A nanobody against a DUF982 domain-containing protein

The nanobody covered a mostly helical surface of its target, a DUF982 domain-containing protein from the Rhizobium/Agrobacterium group. Leucine, alanine and aromatic side chains lay in the middle of this surface, with charged residues and loops around them. All structures and binding effects described here were computed, and none was measured.

Target sequence: MTTSELKVAVRPLHVEIDGVGRYRQVFSVDDLAALLLGGGWPQSAKADPAFHRALATSLDAMELYIDPETAREAFVRAAHAAGMHVLPDDMAEMRKAG

Starting nanobody: EVQLVESGGGLVQAGGSLRLFCAASGFTFSSYAMAWLRQAPGKRREWVALITPDGDTYYADSVKDRFTISRDNAKNTVSLQMNSLKPEDTAIYFCARFDGGRPSLWGQGTQVTVSS

Predicted starting complex, target first:
Amino acid sequence: MTTSELKVAVRPLHVEIDGVGRYRQVFSVDDLAALLLGGGWPQSAKADPAFHRALATSLDAMELYIDPETAREAFVRAAHAAGMHVLPDDMAEMRKAG
Amino acid sequence: EVQLVESGGGLVQAGGSLRLFCAASGFTFSSYAMAWLRQAPGKRREWVALITPDGDTYYADSVKDRFTISRDNAKNTVSLQMNSLKPEDTAIYFCARFDGGRPSLWGQGTQVTVSS
């Protein structure tokens, strides 16, 4: 897949961006970028270098310059820096805390 | 009519500077993230710089510290100041409006050619 018209899939995740315990599902690098650029991302978290990295890798993955898993990993780090949980990634830690 | 029109491209020697402009019309410009992307012959399109509605800026590693994106919401314009230009910056530069997470409205592009 070499064109920007085709969505580049990522290993699915749910991110806690709609409020405490309220998750939104992500299937593609387009979804990652939409959440990063959308109004729901905490404004104070956009200054964190993790945010820039997540956005940059999502845009690169969209054009197939990098593996979408790299964008997914950067996104999870940005979500954590913003105080949001990600499923399934955080399930083991959440069970230990629970 | 919704459109983006780029200008300011041209031929410049390596090490030189150039400023690109993008004029937007037909939509609520201040509400959208805007970006510059570029495409060299035989290569895939790549993002260069992005600016959010609130004025936060982001850059591809290849241009960081050399290029500066800015916007003027009163004039509906996006600019790209390009310093320390290199031959590998040679490309058609496009202004784009982001809809959600992807660039979906484009200008016609403006050619930048950097000679050694």

Residues are numbered sequentially along each chain, without an antibody numbering scheme. Every replacement was in the binder, and each mutant was built from and compared with the working design, the best up to that point.

At the start, binder framework residues R44, R45 and E46 met the target's E63 to Y65 stretch, where R45 formed a salt bridge with E63. Binder W47 rested on target A56 and L59 and hydrogen-bonded to D60. CDR2 and CDR3 supplied the other contacts.

The first mutant was Y58H/F98M/G101Y. In CDR2, Y58 had packed against target F51, H52 and L55. In CDR3, F98 had rested on target L37 and L59, while G101 grazed the surface around D30 and A34. When it came to this combination, predicted binding got far worse. No reliable pose emerged. Lost aromatic packing or crowding at position 101 could have been responsible.

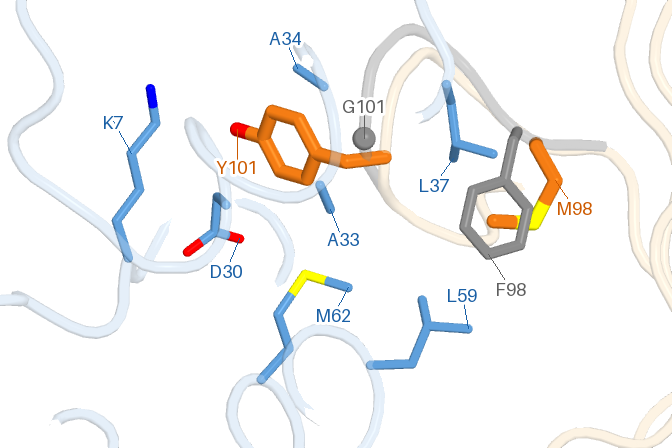
G101Y and F98M near target D30, A34, L37 and L59, with old side chains gray, new ones orange and target residues blue. Here and below, any dashes link polar atoms that lie close in one sampled model; the text goes by what most predictions agree on, which may be fewer bonds.

Y59N/F98V/G101N changed the same CDR3 positions along with Y59, whose backbone had hydrogen-bonded to target H52. Predicted binding deteriorated sharply versus the working design, and the complex could not be modelled with confidence. Valine may have been too short to reach the target leucines, although no replacement was isolated.

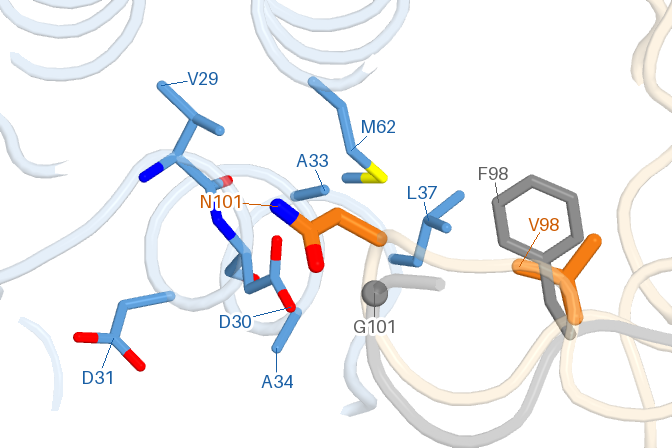
G101N and F98V, laid onto the earlier pose, near target D30, A34 and L37.

G101A/R102H added a methyl group at the glycine and replaced the CDR3 arginine that had formed a salt bridge with target D30. Engineered into the working design, the pair was predicted to loosen binding greatly, leaving no dependable pose. Histidine, shorter and mostly neutral, was probably a poor partner for the aspartate, and the alanine may also have hurt.

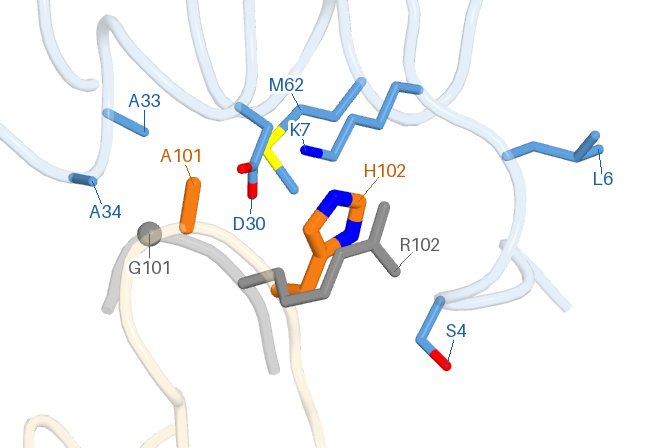
R102H and G101A near target D30, A33, A34 and M62.

In L50Y/G100S, the CDR2 leucine had packed on target L37, and the CDR3 glycine had brushed A34 and L37. For this mutant, computed binding got much worse. Its placement was uncertain, but both replacements added bulk and a hydroxyl near a hydrophobic patch, a plausible mismatch.

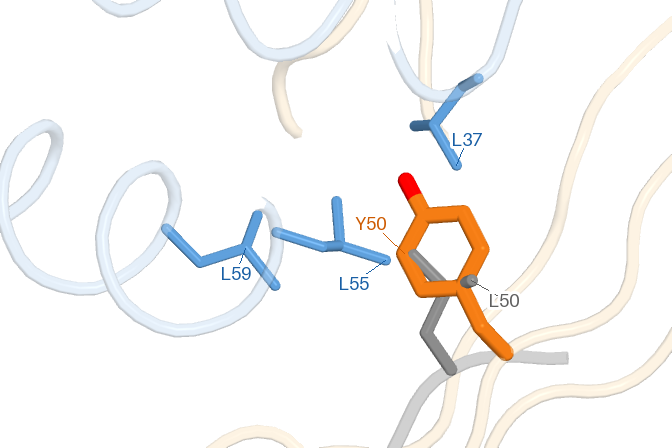
L50Y near target L37, L55 and L59.

D56N/S104Y altered a CDR2 aspartate that had skimmed target Q43 and K46, and a CDR3 serine with no lasting target contact. Predicted binding improved, and this became the working design. Neither new side chain made a firm contact, so the cause was unclear, though binder R45 gained packing on target E63 and binder L50 on target L55.

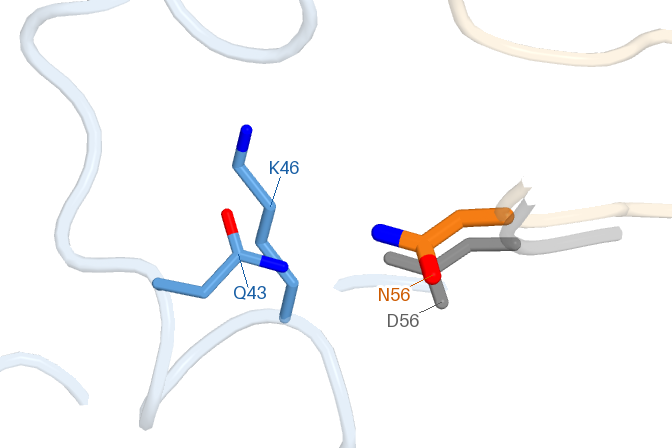
D56N near target Q43 and K46.

Y58W enlarged the ring that had lain against target F51, H52 and L55. Introduced alone, it was predicted to loosen binding greatly. Of those partners, tryptophan kept only H52. Binder N56 and L105 gained hydrogen bonds to target Q43 and M1, but the framework lost contacts with target E63 and Y65. The larger ring probably fitted badly and disturbed the rest of the interface.

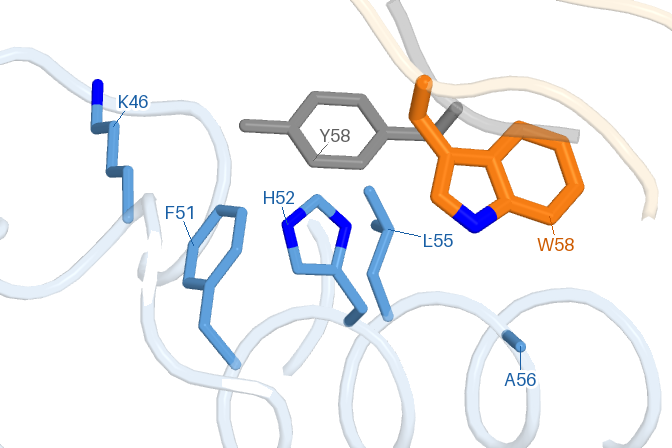
Y58W near target F51, H52 and L55.

N56E/Y58W paired that replacement of the packed tyrosine with an acid in place of N56, which had lightly touched target Q43 and K46. Here predicted binding got far worse, with no trustworthy pose. Any attraction to the lysine apparently failed to offset the tryptophan.

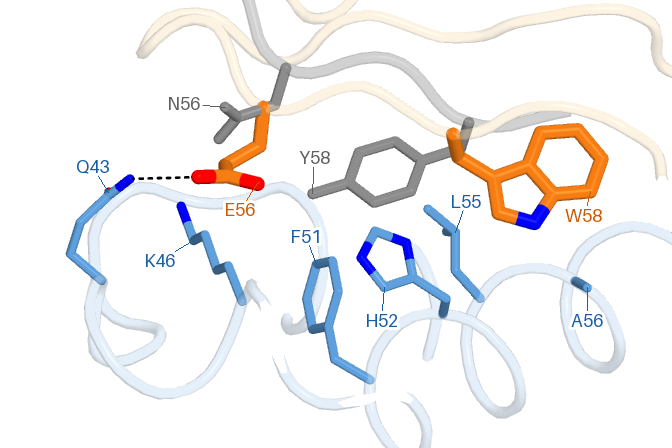
Y58W and N56E near target Q43, K46, F51 and H52.

R102I replaced the arginine that had packed on target D30 and M62 and paired its charge with D30. Computed binding deteriorated steeply versus the working design, and no pose was convincing. This single replacement suggested that the acidic site needed a long, positive side chain, which fitted the earlier histidine result.

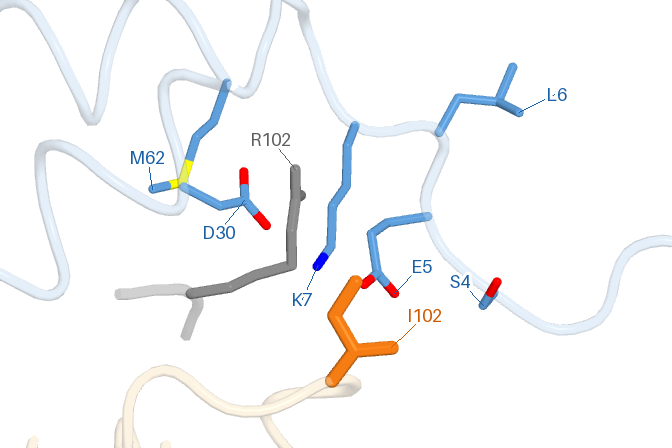
R102I, laid onto the earlier pose, near target D30 and M62.

L50Y then appeared alone, at a leucine that now packed on target L55. Engineered into the working design, it was predicted to weaken binding severely. The nanobody found no reliable position, probably because the space beside the target leucines could not take a rigid, polar-tipped ring.

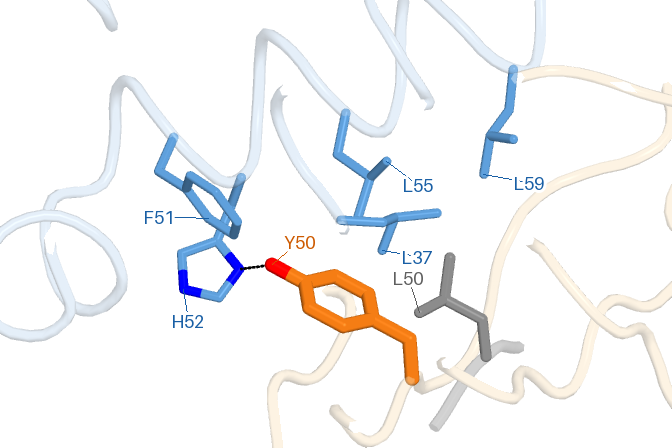
L50Y near target L37, F51, L55 and L59.

Y58R/G100K put positive charges in place of the tyrosine on target F51, H52 and L55 and the glycine near A34 and L37. With this pair, predicted binding got much worse. The arginine kept F51 and H52 and hydrogen-bonded to the target K46 backbone, but lost L55, while the lysine only grazed target D30 and A34. Framework contacts with target E63 and Y65 were again lost, suggesting that the binder sat less well.

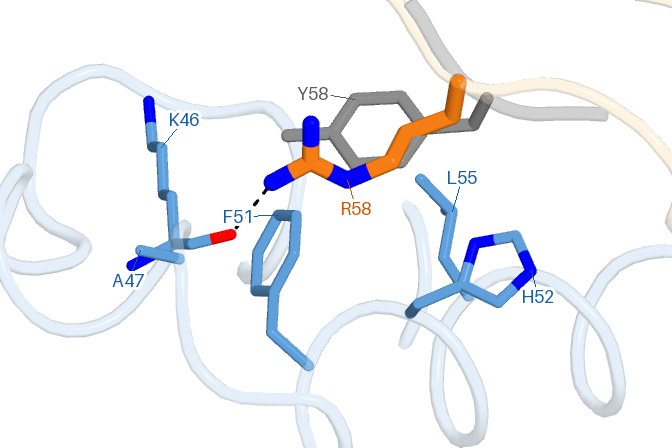
Y58R near target K46, F51, H52 and L55.

A33P changed a CDR1 alanine that had no steady contact with the target. Predicted binding improved over the working design, and the replacement was kept. Proline made no steady contact either. It may have stiffened the loop, but the contacts offered no explanation.

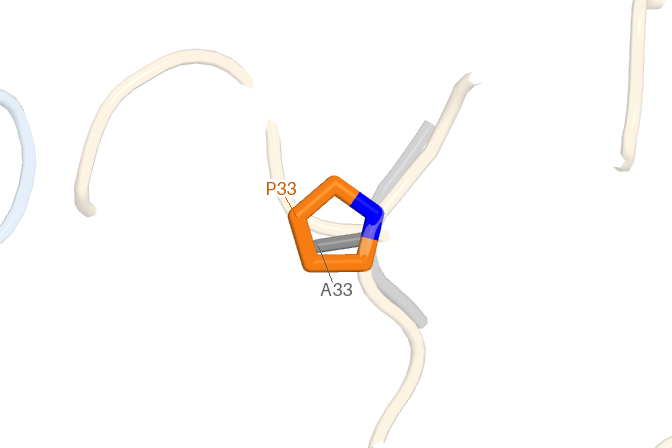
A33P, with no target residue close enough to be drawn.

In L50Y/Y58L/L105Y, L50 had packed on target L37 and L55. Y58 had its usual packing plus a hydrogen bond to the target K46 backbone, and L105 in CDR3 had brushed target M1 and T2. Together, the replacements were predicted to loosen binding greatly, and no credible pose resulted. L50Y had been damaging alone, so little could be inferred about the others.

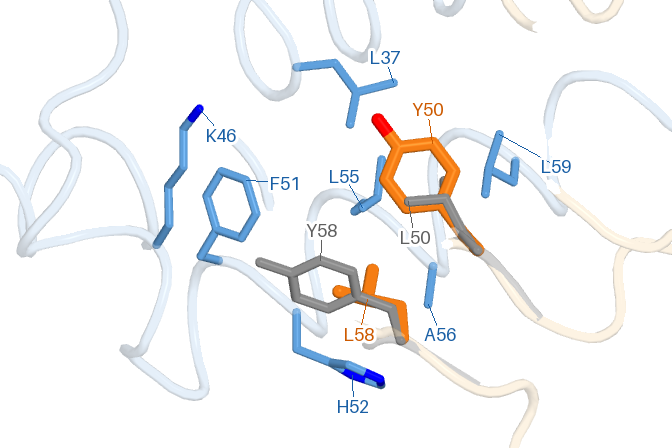
Y58L and L50Y, laid onto the earlier pose, near target L37, F51, H52 and L55.

T52D/P53V/D54E rewrote part of CDR2. T52 had grazed target L37, D54 had grazed target Q43, and P53 had no regular partner. For this set, computed binding got better, and all three were carried forward. D52 and E54 both formed salt bridges with target K46, and E54 packed on Q43, while V53 stayed clear. Charge pairing was the likely benefit, though the individual contributions were not separated.

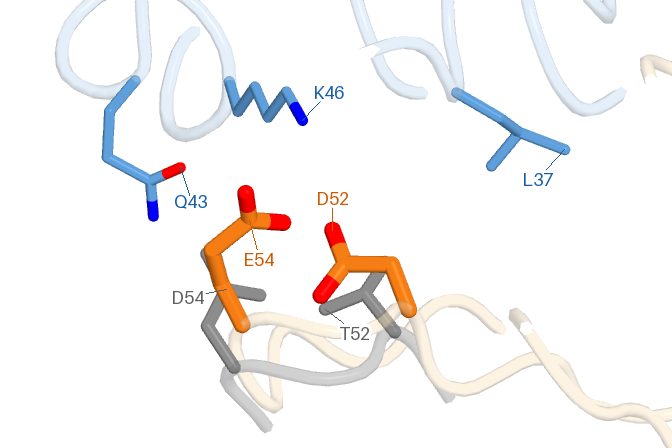
D54E and T52D near target L37, Q43 and K46.

D52M/T57P/Y104S replaced the aspartate paired with target K46, a CDR2 threonine without steady contacts, and the tyrosine that now skimmed target S4 and E5. Predicted binding deteriorated versus the working design. Methionine packed on target L37 and K46 but could not pair charges, and P57 and S104 made no steady contact. Binder L50 also lost target L55. The missing salt bridge was one plausible cause among several.

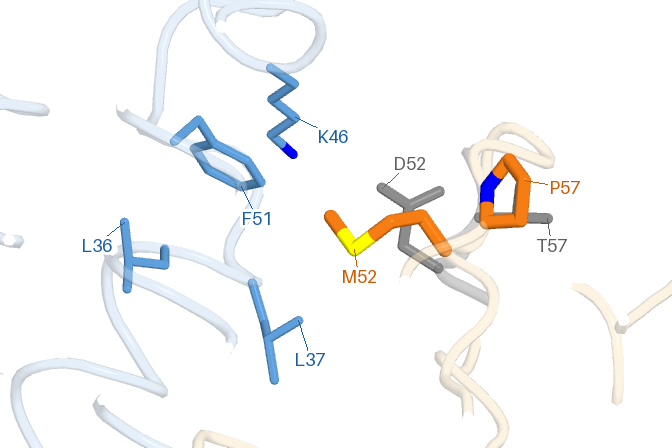
D52M and T57P near target L37, K46 and F51.

L50F/D52E/Y104R changed the leucine on target L37 and L55, the aspartate on K46 and the tyrosine near S4 and E5. Built into the working design, it was predicted to loosen binding greatly, with no well-defined pose. Phenylalanine may have crowded position 50 as tyrosine seemed to, though the other replacements could have contributed.

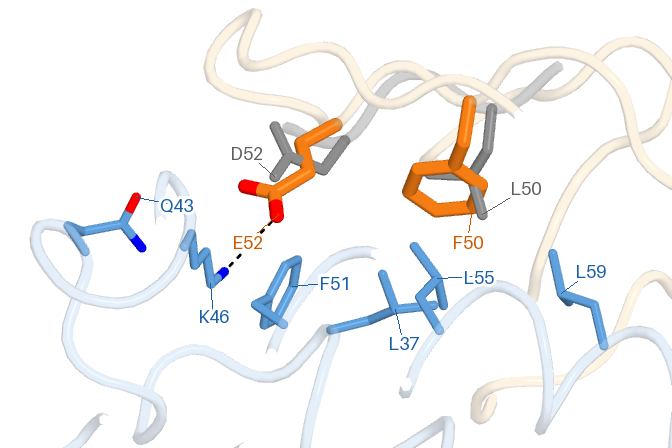
L50F and D52E near target L37, K46, L55 and L59.

In E54G/G100T/Y104W, E54 had engaged target Q43 and K46, G100 had brushed A34, and Y104 had skimmed S4 and E5. When it came to this mutant, predicted binding got worse. G54 lost contact, T100 packed on target A34, and W104 on L59 and M62. The pose shifted, with binder F98 leaving target L59 for A33 and A34, and binder L50 losing L55. The new packing seemed to displace the old.

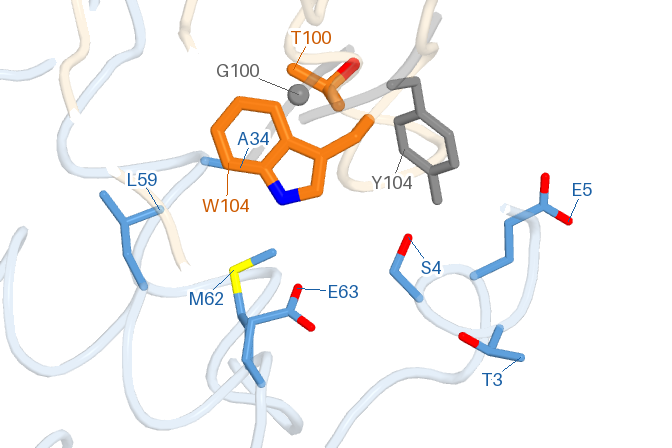
Y104W and G100T near target A34, L59 and M62.

E54N/Y59N replaced the glutamate on target Q43 and K46 and the tyrosine whose backbone bonded to target H52. Predicted binding held about steady, and the working design stayed unchanged. N54 only grazed Q43 and binder L50 lost target L37, but N59 kept the backbone bond, which needs no particular side chain. With D52 present, the salt bridge from position 54 appeared dispensable.

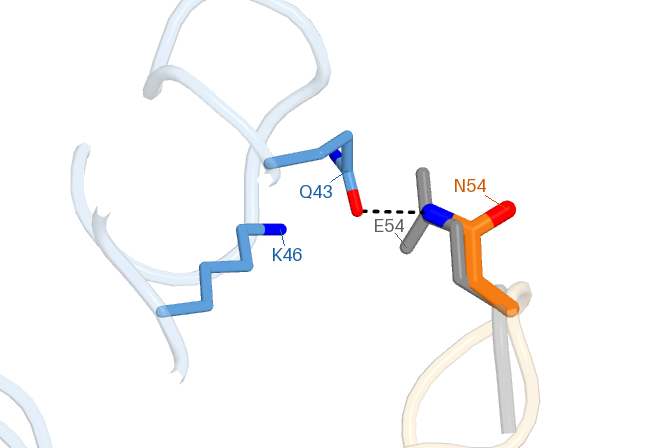
E54N near target Q43 and K46.

The best design overall carried A33P/T52D/P53V/D54E/D56N/S104Y. It had a confidently modelled interface and was predicted to bind far better than the starting nanobody.

Final nanobody: EVQLVESGGGLVQAGGSLRLFCAASGFTFSSYPMAWLRQAPGKRREWVALIDVEGNTYYADSVKDRFTISRDNAKNTVSLQMNSLKPEDTAIYFCARFDGGRPYLWGQGTQVTVSS

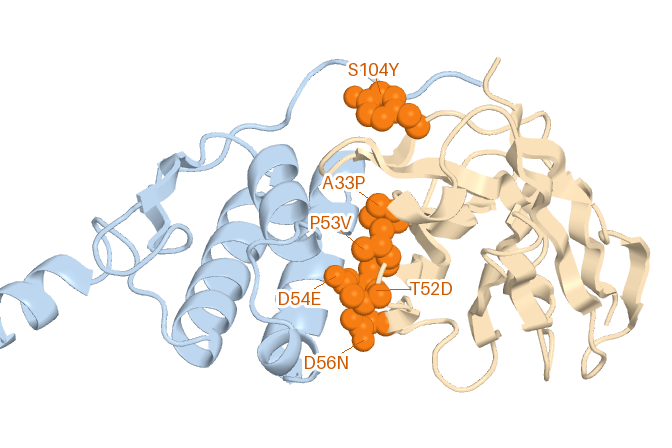
The final complex, with the target pale blue, the binder pale orange and side chains that differ from the start as orange spheres.

Against this target, the predictions favored leucine at binder position 50 for target L37 and L55, tyrosine at 58 for F51, H52 and L55, and arginine at 102 for D30. Single replacements supported each of these. They also favored acidic CDR2 side chains facing target K46, with D52 apparently mattering more than E54, while position 59 accepted asparagine. Binder F98 on target L37 and L59, and the glycines at 100 and 101, seemed worth keeping, although they were changed only in combinations. Binder R44 to W47, never varied, held the target from A56 to Y65. P33 and Y104 accompanied gains that their own contacts did not explain. The changes to avoid were aromatic rings at 50, tryptophan at 58, loss of the charge at 102, and added CDR3 bulk that displaced the existing hydrophobic packing.